# A minibinder for a YCII-related protein

The target is a YCII-related domain-containing protein from Acidobacteriaceae, and the sequence shown may be just one domain of it.

Target sequence: MPPTRPRAENIPRNLKPYFIALFRAGERWNQTEGAEDLPAQQLTFLRTQFEAGVYRAAGPITDGGPISAMAIIEADSLEAAKSVAAQDPAVVAARLVVEVHTALLPALDAVRAEY

The site spans a loop carrying W29, N30 and T32, a helical stretch from A35 to L43, and a neighbouring patch around P60, T62 and S68. A90 and R95 lie alongside. Our binder is a helical protein of 70 residues.

Starting binder: SESEKEIVKKLLREIGKEKGFKNFLEFQLAFILFMFLMNKKGLSPEEVYKILKNMSKEEILERARRAAFQ

The two are predicted to dock like this:
Amino acid sequence: MPPTRPRAENIPRNLKPYFIALFRAGERWNQTEGAEDLPAQQLTFLRTQFEAGVYRAAGPITDGGPISAMAIIEADSLEAAKSVAAQDPAVVAARLVVEVHTALLPALDAVRAEY
Amino acid sequence: SESEKEIVKKLLREIGKEKGFKNFLEFQLAFILFMFLMNKKGLSPEEVYKILKNMSKEEILERARRAAFQ
């Protein structure tokens, strides 16, 4: 009897909605005055959002392209995701601007930084 | 700690001046490496600073990109 592989078994299960924030250089990207303060402020913000389950992943993109960072956000709406991403201290300080997009991804498990 | 955060901010400012950091990402990457060395290697902020002073900007940024793999 030939083996059977139903097509449905090759489709990812557990797709759920997330929001993808993409960060680009903002108007003050090259402003060095005060820039040394922002990473620590941003870290505090990120910890808060990870603890609340709102951010599921985040970090700089280091390939030298036009996108400088990203985050994966779990929120009730696009507007909620945009609102929380806009609170990033680097966005508030105009070193970054953010755009937010909808996405479907497999469910992300608890974040654990193992590399 | 809060006092460690202020020390790190001062030292990051000095490294940024010395190495010629030009944008937010360079400060962010250097901060990531700073925190990695403090947390994973048990170094004081001053010990990390001495290490970074002996590195070029390019070396700092490249090492920061790899910090999560060590």

The binder's helix 1 faces the target's acidic E36 and D37. A loop leads into helix 2, which presents F24, F27 and F31 to the site, while helix 4 reaches the target's T62. Every structure and outcome here comes from computation, and none from experiment. Each candidate is made from, and compared with, the best design so far, which we call the template.

## Helix 1 and the loop that follows

How would R13I and R65I change the binder's engagement with the target? They are predicted to weaken it greatly. The isoleucines still touch the target's E36 and T62, respectively, but binder L12 leaves E36 and binder F24 loses its backbone hydrogen bond to target W29. New contacts with the target's tail, at E114 and Y115, apparently do not compensate.

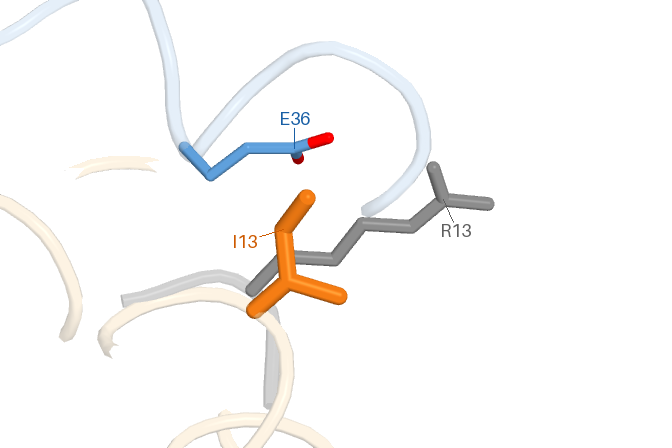
R13I beside the target's E36, with the old side chain in gray, the new one in orange and target residues in blue. These views use one predicted model apiece and draw its polar contacts as dashes; the description keeps to bonds found in a majority of the models.

What is the expected effect of L12F and R13M on binding? A large loss. M13 still meets the target's E36, but F12 only grazes it, and binder K9 leaves target D37. Replacing a positive charge with a nonpolar group may suit this acidic patch poorly, though the bulkier ring could also be responsible.

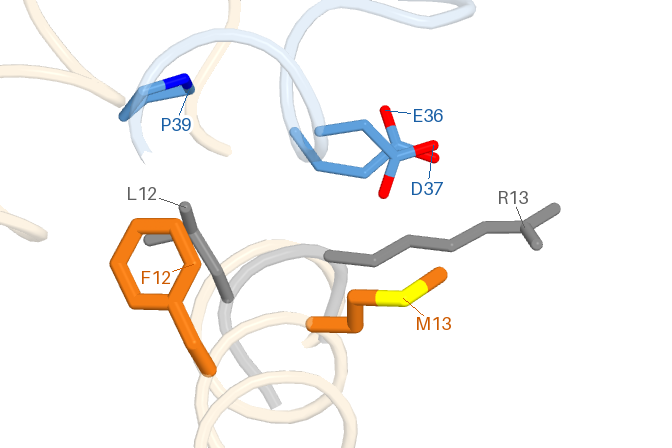
R13M and L12F near the target's E36, D37 and P39.

Does the R13A and N23R candidate bind more tightly than the template? No, far less tightly, the model predicts. Binder R13 rested against the target's E36 and N23 against its W29. The candidate cannot be placed reliably, so we have no new contacts to explain the loss.

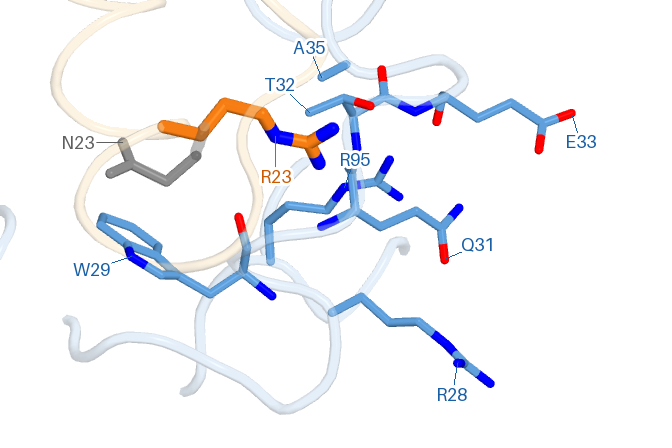
N23R, laid onto the earlier design's pose, with the target's R28, W29, Q31, T32, E33, A35 and R95.

How would F21V and F69R alter engagement? The prediction is a severe weakening, with no dependable binding position. Yet binder F21 only brushed the target's T32, and F69 made no lasting contact. The interface does not explain this; perhaps one of these rings supports the binder's own fold.

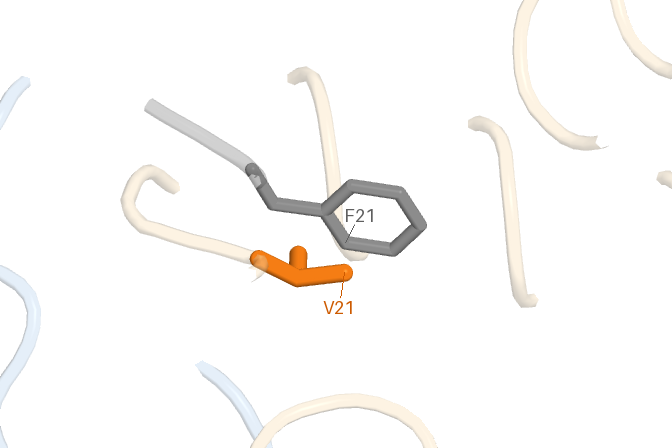
F21V, with no target residue close enough to be drawn.

What should we expect from K9Y and A68K? Binding is expected to fall sharply. Binder position 9 moves from the target's D37 to A40, while K68, like the alanine before it, makes no steady contact. Binder R13 gains a salt bridge to D37 and the loop gains hydrogen bonds, but F24 loses both its backbone bond and its packing with target W29. The binder seems to have shifted.

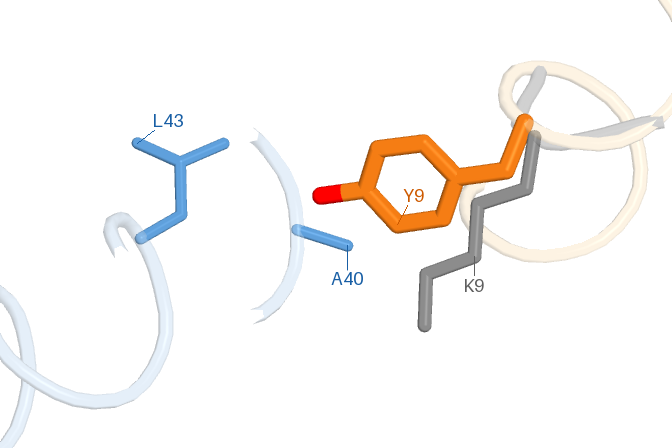
K9Y near the target's A40 and L43, with the old binder laid onto the new pose.

Do K5L and K9M give a tighter binder? No, a much weaker one is predicted. Binder position 5 loses its faint touch on the target's T44, and M9 trades D37 for A40. Again binder R13 pairs with D37 while F24 parts from target W29, suggesting that the lysine at position 9 helps hold the original alignment.

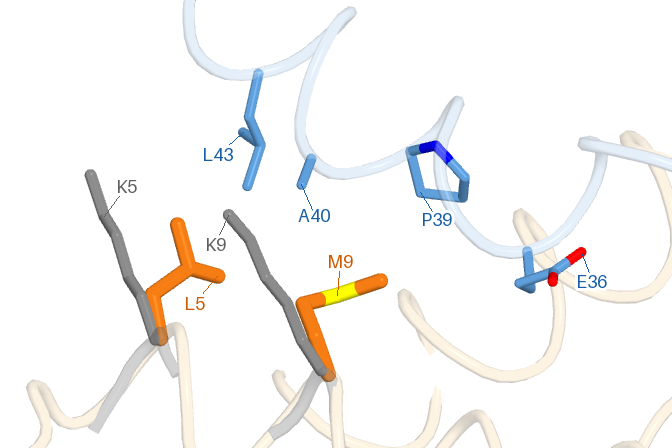
K9M and K5L near the target's E36, P39, A40 and L43, with the old binder laid onto the new pose.

## Helix 2 and its neighbours

How would F27Y and F31Y change engagement? They weaken it greatly in the model. Binder Y31 keeps the target's P39, A40 and L43, while Y27 keeps A35 and E36 but loses T32. Binder K9 and I32 also lose their partners, target D37 and P60. A hydroxyl is costly to bury without a hydrogen bond, which may be the trouble at either position.

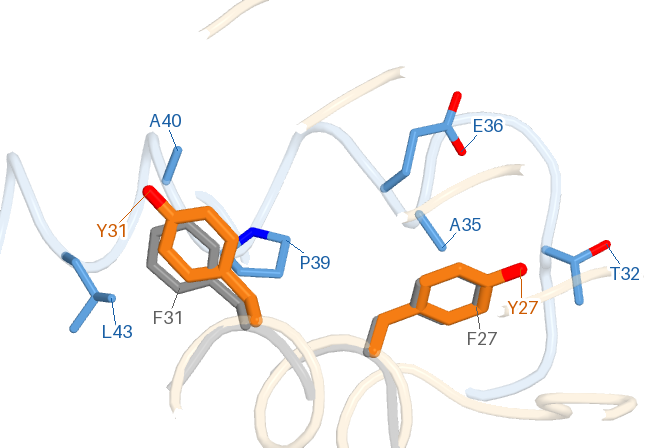
F27Y and F31Y against the target's T32, A35, E36, P39, A40 and L43.

What effect are K9I and Q28D expected to have? A steep drop in binding, with no trustworthy arrangement of the complex. Binder K9 lay against the target's D37, and Q28 hydrogen-bonded to its Q42. Aspartate is shorter than glutamine and cannot donate a side-chain hydrogen bond, and both mutations make the binder more negative near an acidic helix. Either could matter.

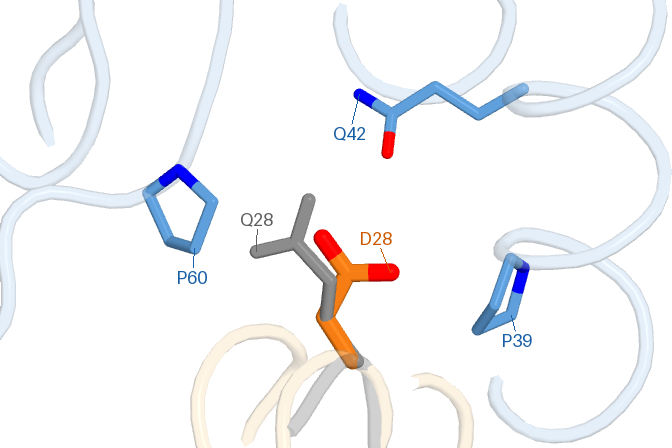
Q28D, laid onto the earlier design's pose, with the target's P39, Q42 and P60.

Does the N23M and L25H candidate hold the target more tightly? No, it is predicted to hold far less tightly, and its placement is uncertain. Both original side chains touched the target's W29. Histidine may be too polar to replace leucine there, or methionine may unsettle the turn into helix 2.

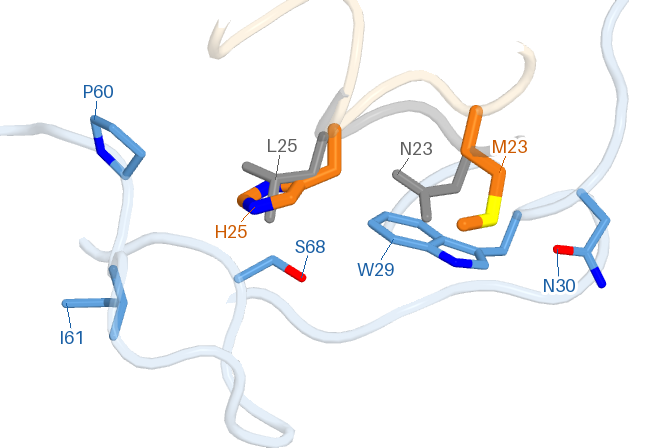
N23M and L25H near the target's W29, N30, P60, I61 and S68.

How would K9N and F31M affect engagement? Predicted engagement weakens greatly. Binder N9 leaves the target's D37 and only skims E36 and A40. M31 keeps target P39 and A40 but misses L43, which the ring reached. Despite some new contacts nearby, binder F24 again loses its hold on target W29, as it did with tyrosine or methionine at position 9.

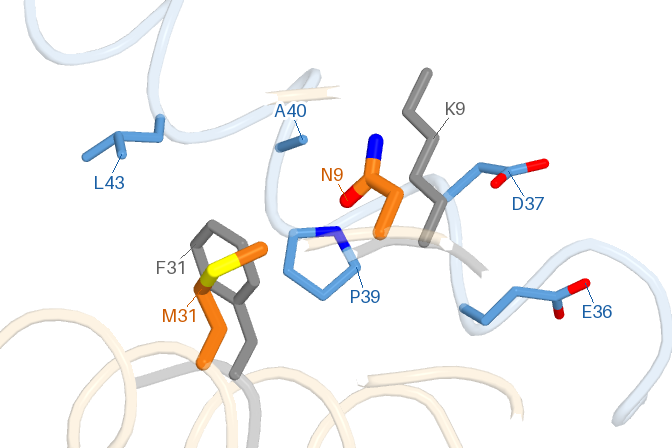
F31M and K9N beside the target's E36, D37, P39, A40 and L43.

## Helices 1 and 4

What do we expect R13N and A68F to do to binding? They are expected to diminish it. Binder N13 still touches the target's E36, and position 68 still finds no steady partner. The contacts offer no explanation, although losing a positive charge beside a glutamate is a plausible cost.

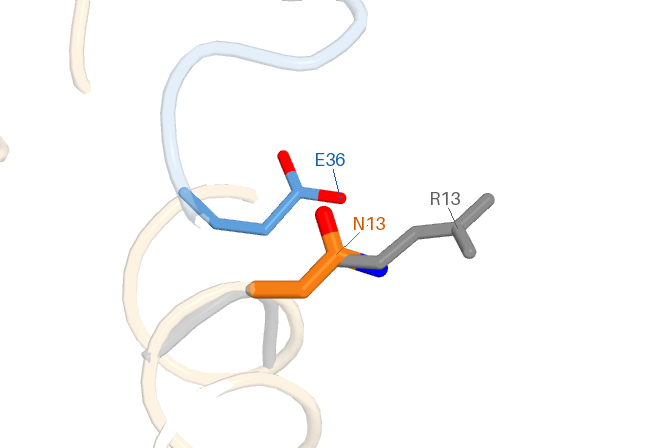
R13N next to the target's E36.

Is the R13Y and A68L candidate tighter than the template? No, it is modelled as less tight. Binder Y13 keeps the contact with the target's E36, and L68 reaches target P60, which alanine did not. That added nonpolar contact may be worth less than the arginine's charge.

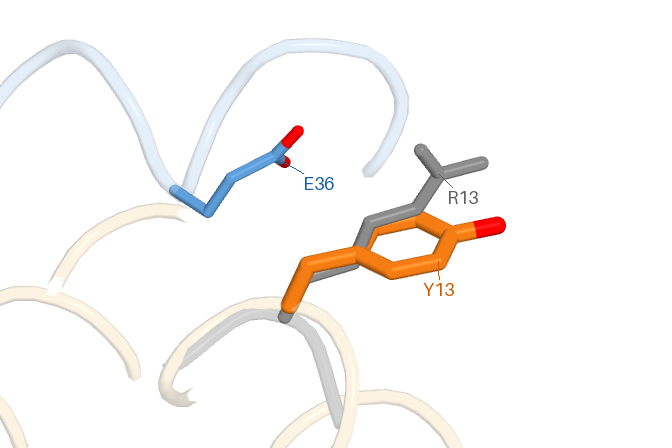
R13Y next to the target's E36.

## The centre of the site

How would K5M and F24Y change engagement? They are predicted to strengthen it. Binder M5 settles against the target's A40, where lysine had only grazed T44. Y24 keeps the backbone bond to target W29 and the packing with W29, L38, P39, A90 and R95, giving up L96 but adding a hydrogen bond to Q42. Here a hydroxyl has a partner, which probably helps, though M5 may contribute too. This candidate becomes the template.

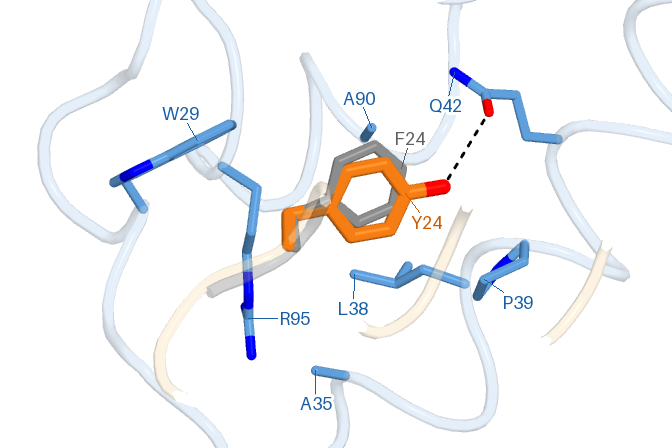
F24Y among the target's W29, A35, L38, P39, Q42, A90 and R95.

What is the expected effect of Y24F together with M35F? Binding is expected to diminish. Binder F24 regains the target's L96 but forfeits the hydrogen bond to Q42, and binder K9 slips off target D37. Neither side chain at binder position 35 makes steady contact. This supports a role for the hydroxyl, although M35F could be acting through the fold.

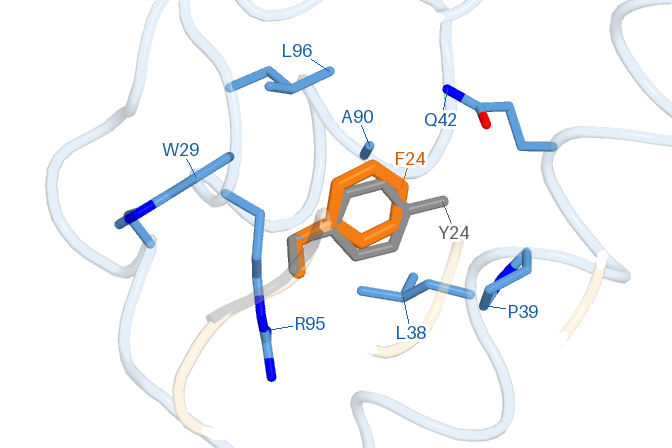
Y24F among the target's W29, L38, P39, Q42, A90, R95 and L96.

Do R13Y and F27M tighten binding? No, the prediction is that they loosen it. In this template, binder R13 forms a salt bridge with the target's E36; tyrosine keeps the touch but cannot pair charges. Binder M27 holds target T32 and A35 but lets go of E36. Both mutations thus take something from the same glutamate.

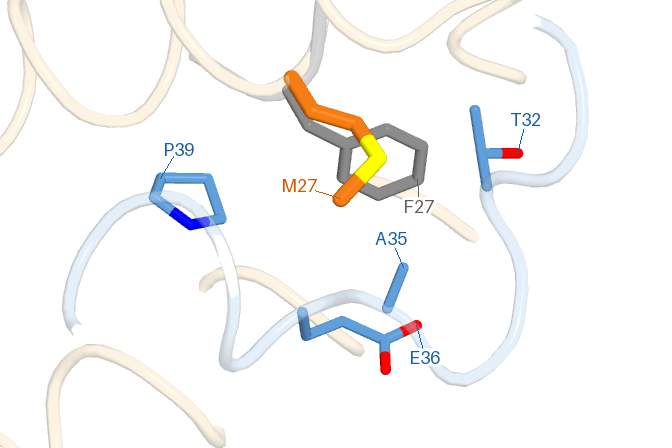
F27M near the target's T32, A35, E36 and P39.

How would L25M and R65K change engagement? The model has it strengthening. Binder M25 keeps leucine's contact with the target's W29 and extends to P60 and S68, while K65 meets target T62 as arginine did. The longer, flexible methionine is the likelier cause, since it bridges two parts of the site, but the pair is not separated. Both mutations join M5 and Y24 in the template.

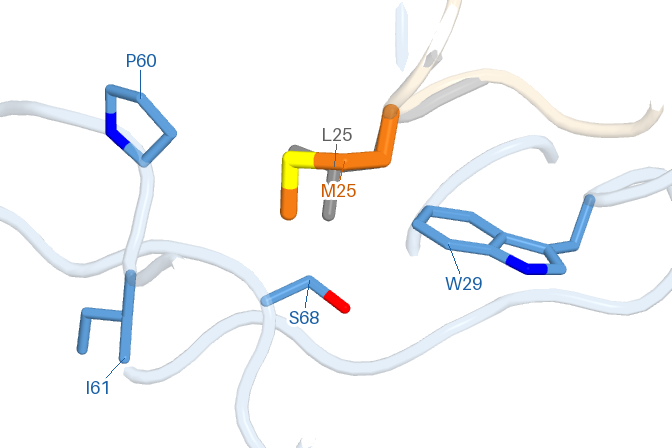
L25M with the target's W29, P60, I61 and S68.

## Helix 1 at the acidic patch

What is the expected effect of K9V and G16K? A large loss of binding. Binder V9 touches the target's E36 and D37. Where glycine had no steady contact, K16 forms a salt bridge with target E36 and a hydrogen bond to the backbone of T32. However, binder L12 loses E36, and binder K22 loses its backbone hydrogen bond to target N30. The new contacts seem to displace established ones.

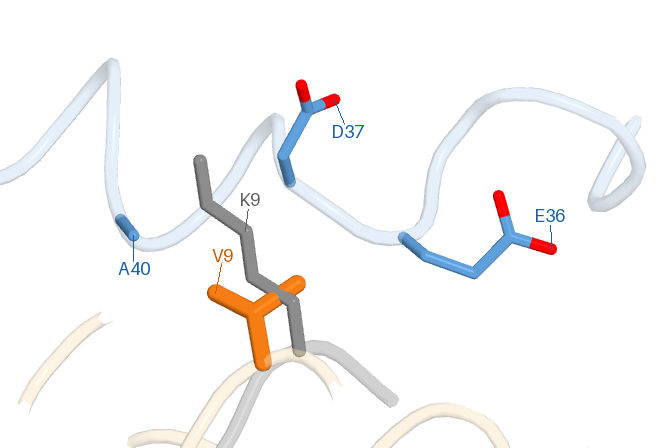
K9V near the target's E36, D37 and A40.

Does the R13K and G16K candidate bind more tightly than the template? No, far less tightly by prediction. Binder K13 stays against the target's E36 and K16 again pairs with that glutamate, but the same L12 and K22 contacts vanish. With G16K common to both candidates, we can infer that lysine crowds this spot, or that glycine's flexibility helps shape the following loop.

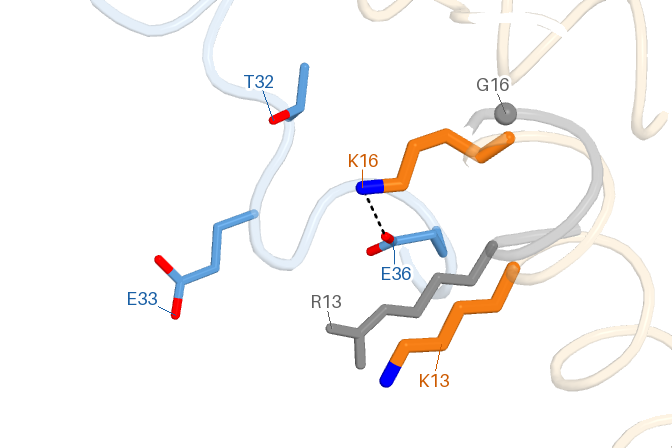
G16K and R13K near the target's T32, E33 and E36.

## What the target wants

The best design overall carries K5M, F24Y, L25M and R65K. It is predicted to bind better than the starting design, and its interface is modelled with confidence.

Final binder: SESEMEIVKKLLREIGKEKGFKNYMEFQLAFILFMFLMNKKGLSPEEVYKILKNMSKEEILERAKRAAFQ

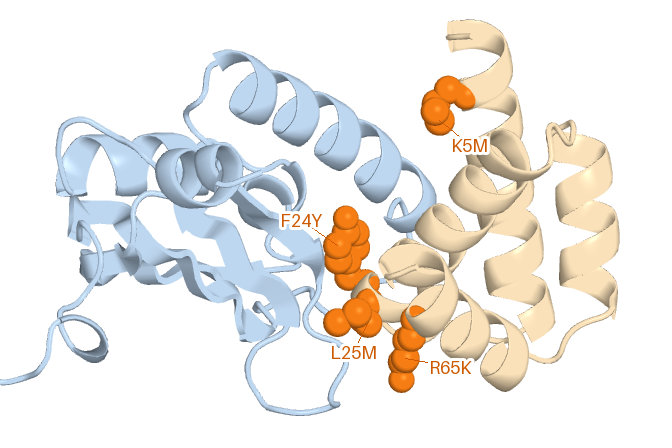
The whole final complex, with the target in pale blue, the binder in pale orange and the side chains that differ from the start as orange spheres.

Since the mutations come in pairs, preferences at single positions remain inferences. The predictions favor an interface centred on binder helix 2. Position 24 suits a tyrosine that hydrogen-bonds to target Q42 while its backbone bonds to W29. Position 25 suits a flexible nonpolar chain spanning target W29, P60 and S68. Phenylalanines at 27 and 31 cover the target's helix, with binder Q28 bonding to Q42 and I32 resting on P60.

On binder helix 1, the predictions favor methionine at 5 against target A40, and K9, L12 and R13 facing the acidic E36 and D37. In the binder's loop they favor keeping F21 and N23, along with the backbone bond from K22 to target N30. Lysine serves at binder position 65 beside target T62.

They disfavor replacing the binder's K9 or R13, putting lysine in place of G16, adding hydroxyls that find no partner, and gaining contacts at the edges at the expense of the hold on the target's W29 and N30.